The target, a YcxB-like protein domain-containing protein: MTDEEEPRSPLEMLRELLGAERMKLGVHIRKMNSPGSPVYRYGENVWPAALILVSSFAATAWVHFYLGAAILVVGCWWWLAKVQPRVKDGVFDRTTAWALQSDVHFDALWAKGVLSLYAELPDGRKLAATRRDDWRGFVRLVAREHAAPEAPREAA

The starting design, an 89-residue minibinder: GAHAALATFLIAFIELKDFLGPYRFYSPGMAKLPKKEQKAENAKISAEVMKLVDPEDILEDLKEMIGIIIGYAKFFSAIEDAIEKIKAQ

Here is the predicted structure of the unmutated complex.
Amino acid sequence: MTDEEEPRSPLEMLRELLGAERMKLGVHIRKMNSPGSPVYRYGENVWPAALILVSSFAATAWVHFYLGAAILVVGCWWWLAKVQPRVKDGVFDRTTAWALQSDVHFDALWAKGVLSLYAELPDGRKLAATRRDDWRGFVRLVAREHAAPEAPREAA
Amino acid sequence: GAHAALATFLIAFIELKDFLGPYRFYSPGMAKLPKKEQKAENAKISAEVMKLVDPEDILEDLKEMIGIIIGYAKFFSAIEDAIEKIKAQ
């Protein structure tokens, strides 16, 4: 290791480890799906809830309580089963694309606690890194362990 | 009212579920899997990562979750109150 130079950036190493299925990039969906996020879309989060609630309350007020309750139950099922998965998929896709575009984007999300990294080493150890850890150091460690011909002898 | 309470309960259920598994994991290989297998793999990885998360970060997430639920409860109550006011006219 002492004579070896790494010309690749930590982000390039991260992309290689992800492509080799030696690392997983974790995205905190709730933090990214909030009004302060660069990937937040107000319409996809607010309009389904507003539609269901207004329709349910209006039906209760002008038709019958049981109709309002039925709209609420069916609407919430639709929201949980159909809408929410699509919103989360969209946030996830936008966040992974944005984070992997540059070191600046990755650092910004890492500092906010949005991102995490997970890896299984060749010796079977399972490691993770979160906002309090150095993601660049973590990437280098995982890359070194997978490149080394000998497994680490002491993990503790 | 009952409508606001029910809607708040459903939101709380969603937020609790997200609190227990806040991360979704990406890799090119995972992205190619059927969604059912993606969920299974994500659940395994999430369980391992959550063992390693700093307790301070977990408390921060809990505080955020509670704030979100309270915000929705107030929002739903305000809408219900407005509709009851219109109905009373």

The site had three parts. The binder's first and fourth helices lay against a largely nonpolar helical face that included target F57, L72, C76 and W79. Its single strand paired with the target strand K24 to H28, and its third helix and the residues just beyond reached target Y118, A128, R131 and R132. Structures and binding outcomes alike came from computation, and nothing was measured. Each variant carried one or more binder mutations and was compared with the parent, the best design up to that point.

D54G left predicted affinity essentially unchanged. The loop aspartate had formed a salt bridge with target R132, whereas glycine made no lasting contact, suggesting that this ion pair was dispensable.

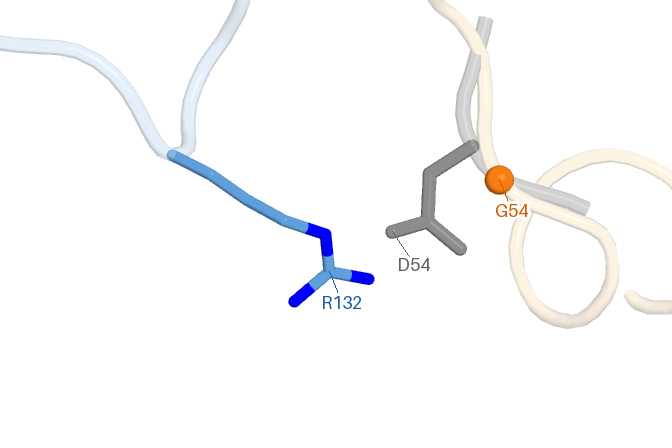
D54G beside target R132, with the old side chain in gray, the new in orange and target residues in blue. Each close-up shows one of several predicted models, with close polar atoms joined by dashes; some don't hold up in repeat predictions, and the text doesn't count them.

S27N scored level with the parent. The loop serine had hydrogen-bonded to target E21 and K24; asparagine instead bonded to the backbone of target M23 and touched L18, perhaps an even exchange.

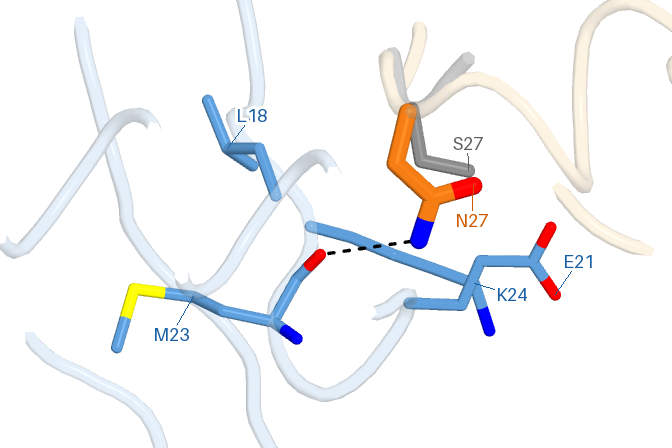
S27N with target L18, E21, M23 and K24.

P22L brought neither a predicted gain nor a loss. Just before the binder's strand, proline had rested on target H28 and shared a backbone hydrogen bond with I29. Leucine only grazed that segment, and the contacts do not explain why this was tolerated.

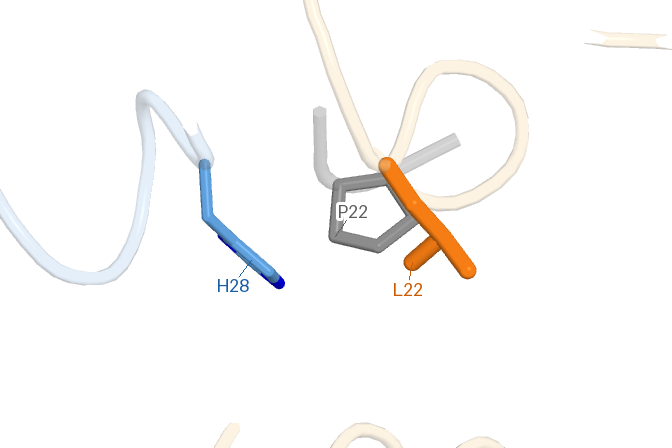
P22L next to target H28.

With I11L, in the first helix, predicted affinity held steady. Both isomers leaned on target W79, so rearranging the same nonpolar bulk reached no new partner.

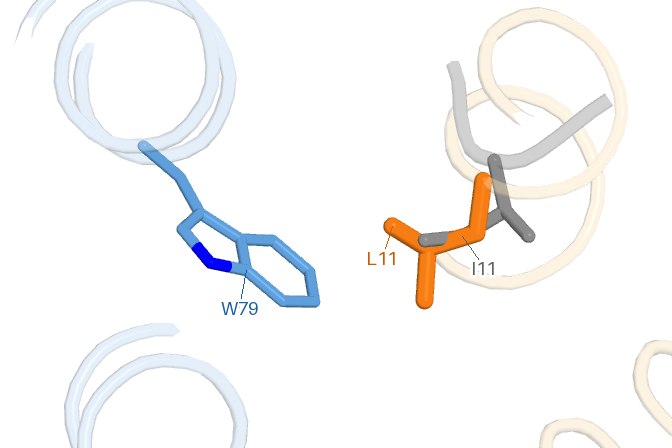
I11L and target W79.

G21E/I68R was superior by the score and became the parent. Loop position 21 had no stable target contact before or after. In the fourth helix, isoleucine had lain against target R30; arginine kept that contact and added a hydrogen bond to target S34, although it brought two positive charges close together. Binder I83 also met target W62. The new contacts may have helped, but neither mutation was tried alone, so the credit cannot be assigned.

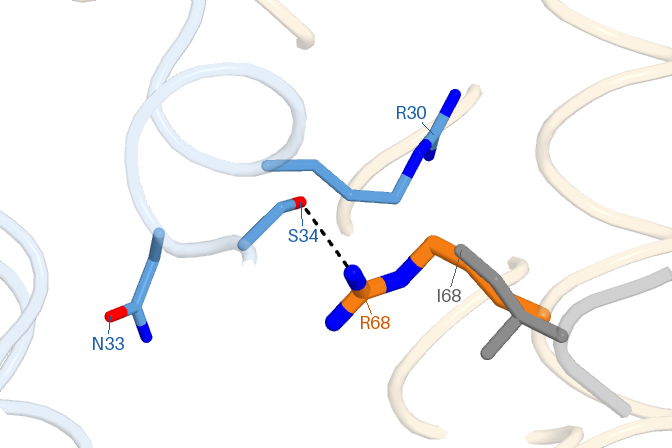
I68R with target R30, N33 and S34.

E60Q made no appreciable difference to the score. Neutralizing this fourth-helix glutamate removed its salt bridge to target R131, while contacts shifted around binder H3. As at position 54, an ion pair with the target's arginine-bearing loop appeared expendable.

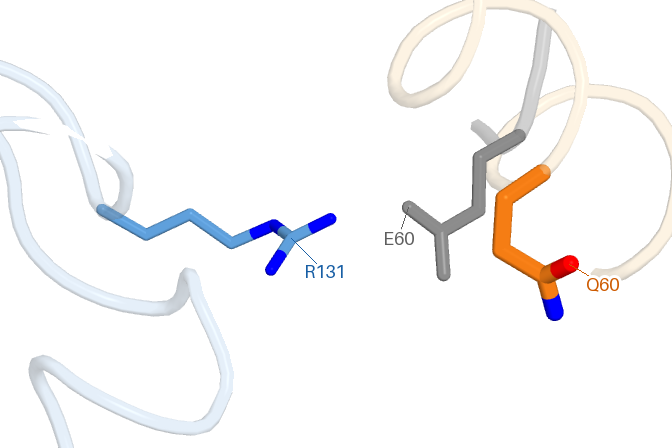
E60Q beside target R131.

E56D matched the parent in predicted affinity. At the start of the fourth helix, the parent's glutamate only brushed target R132, and the shorter aspartate did the same.

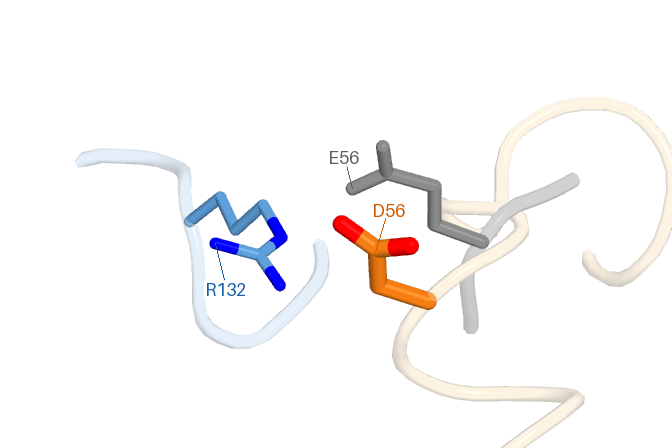
E56D near target R132.

I11F produced a predicted gain and was carried forward. Where isoleucine had touched only target W79, phenylalanine reached A49, L53 and C76 as well. Binder A2, L6 and A7 also picked up contacts along the helical face, though a few were lost elsewhere. Since leucine had changed nothing here, hydrophobicity alone seems insufficient: the larger, flat ring probably filled nonpolar space that neither aliphatic side chain could span.

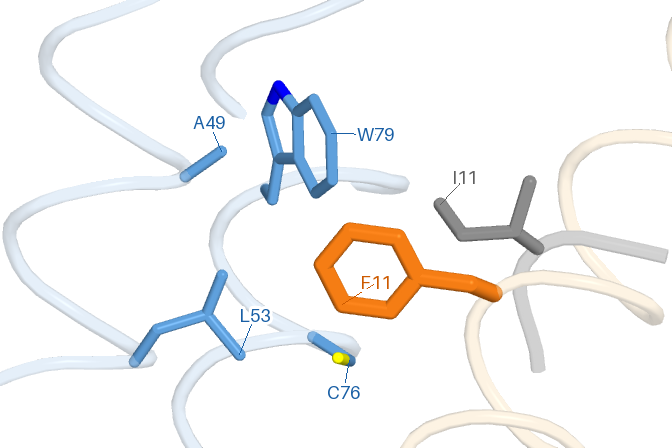
I11F among target A49, L53, C76 and W79.

For R68K, the score stayed about where it was. Lysine kept a positive charge near target R30 but lost arginine's packing against it, which suggests that the guanidinium group was not essential. The parent retained R68.

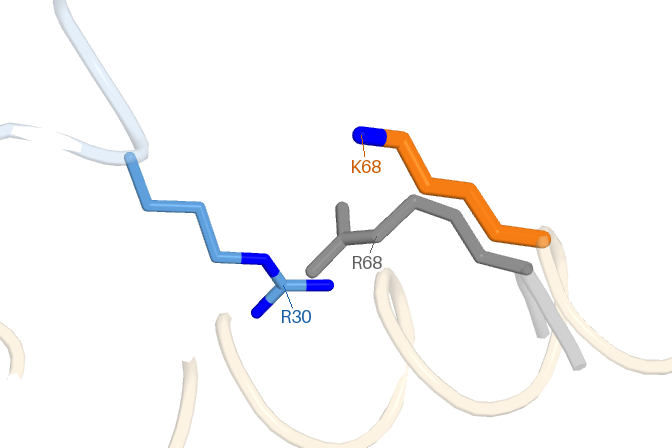
R68K alongside target R30.

P28Y had little effect on predicted affinity. In the second helix, proline had contacted target L18 and G19. Tyrosine kept only G19 of that pair and hydrogen-bonded through its backbone to target E21, so its large ring found no additional surface to cover.

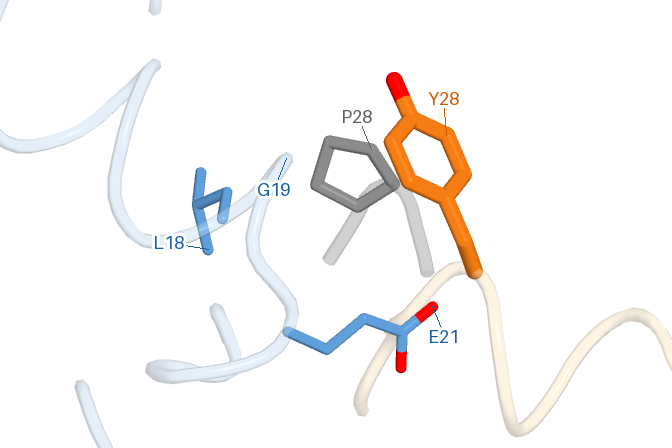
P28Y with target L18, G19 and E21.

K35R, in the third helix, was neutral by the score. Arginine preserved the salt bridge that lysine had made with target D89, and either cation evidently suited that acid.

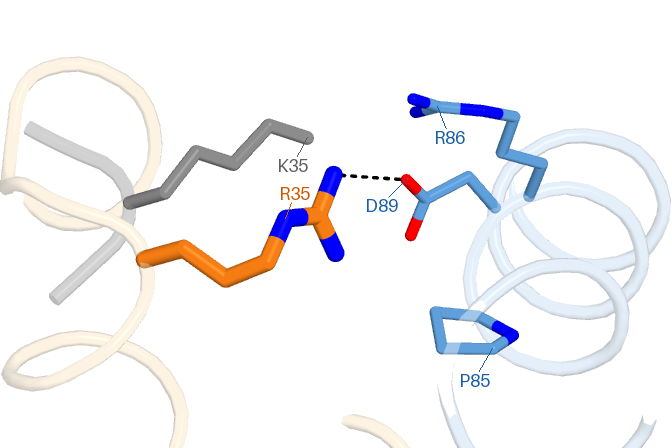
K35R near target P85, R86 and D89.

After I45A, predicted affinity remained comparable to the parent's. This third-helix isoleucine had touched target K24 and Y118, while alanine reached only Y118. New salt bridges, from binder E41 to target K24 and from binder K44 to target E120, may have offset the reduced packing.

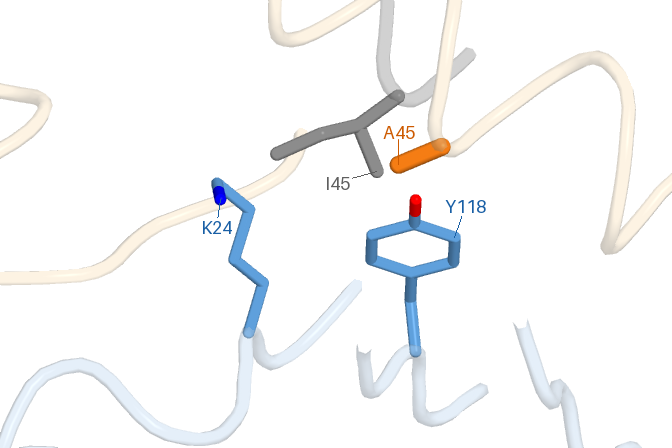
I45A with target K24 and Y118.

D18K scored on a par with the parent. The first-helix aspartate had paired with target K88, whereas lysine merely skimmed target R30 and Q84. Target R30 also exchanged one salt-bridge partner, binder E15, for another, D61. Such rearrangement among flexible charged side chains may explain how even a charge reversal was absorbed.

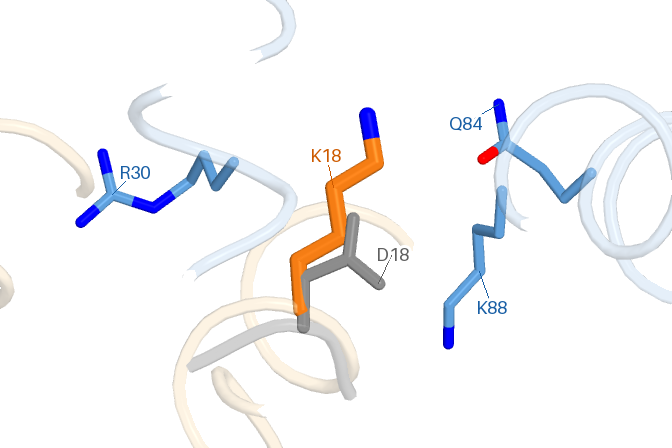
D18K with target R30, Q84 and K88.

With L52Q, predicted affinity was higher, and this variant became the parent. Leucine, in the third helix, had simply rested against target A128. Glutamine maintained that contact, extended it to target L127 and hydrogen-bonded to the backbone of K126 and A128; binder V49 now reached A128 too. A strand's exposed backbone offers polar groups that a hydrocarbon cannot satisfy, and an amide, which both donates and accepts hydrogen bonds, probably fitted them better.

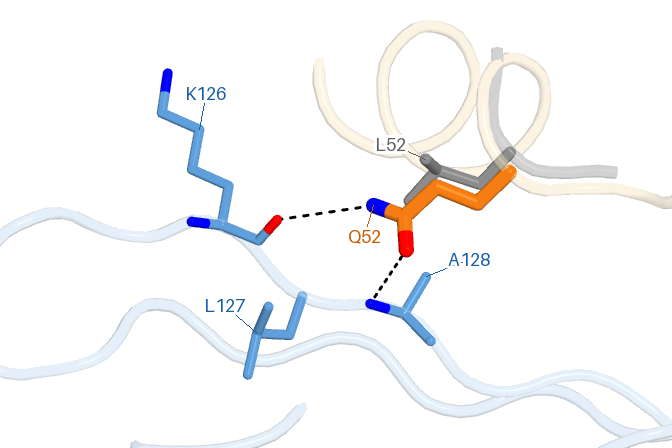
L52Q beside target K126, L127 and A128.

L6H/R68H was inferior by the score and was not kept. In the first helix, leucine had sat against target A69 and L72, and histidine left both for F65. At position 68, histidine scarcely reached target R30, against which arginine had packed. Placing a polar ring on the nonpolar face is a plausible cause of the predicted loss, especially as R68K had shed the R30 packing without penalty, but the two mutations were not separated.

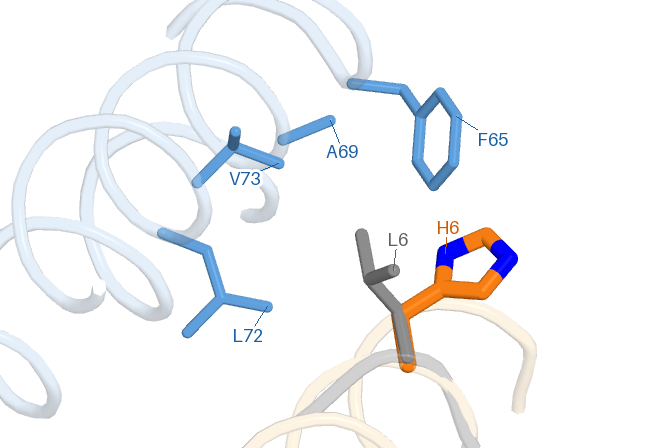
L6H with target F65, A69, L72 and V73.

The best design overall was G21E/I68R/I11F/L52Q, with a confidently modelled interface and a predicted affinity far higher than that of the start.

Its sequence: GAHAALATFLFAFIELKDFLEPYRFYSPGMAKLPKKEQKAENAKISAEVMKQVDPEDILEDLKEMIGRIIGYAKFFSAIEDAIEKIKAQ

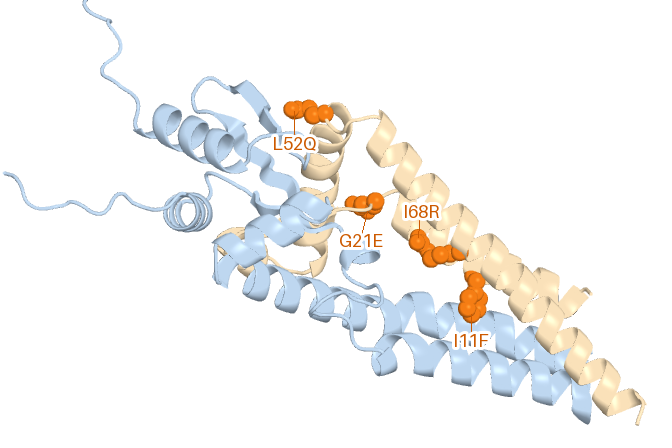
The whole final complex, with the target in pale blue, the binder in pale orange and side chains that differ from the start as orange spheres.

The predictions favored a binder that matched each part of the site with its own chemistry. The clearest preferences were for a large aromatic side chain at binder position 11, spanning target A49, L53, C76 and W79, and an amide at position 52, bonding to the backbone of target K126 and A128. Binder E21 and R68 were favored as a pair, with lysine an acceptable substitute at 68. In the final model, binder H3, L6 and L10 also covered the helical face, while Y23 to Y26 supplied strand pairing and aromatic packing; of these, only L6 was varied.

The combination to avoid was histidine at both 6 and 68, and keeping position 6 nonpolar appeared the safer course. Individual salt bridges from binder positions 18, 54 and 60 could be given up with little predicted effect. Fuller nonpolar packing on the target's helices and hydrogen bonds to its strand backbone counted for more in the predictions than any of those ion pairs.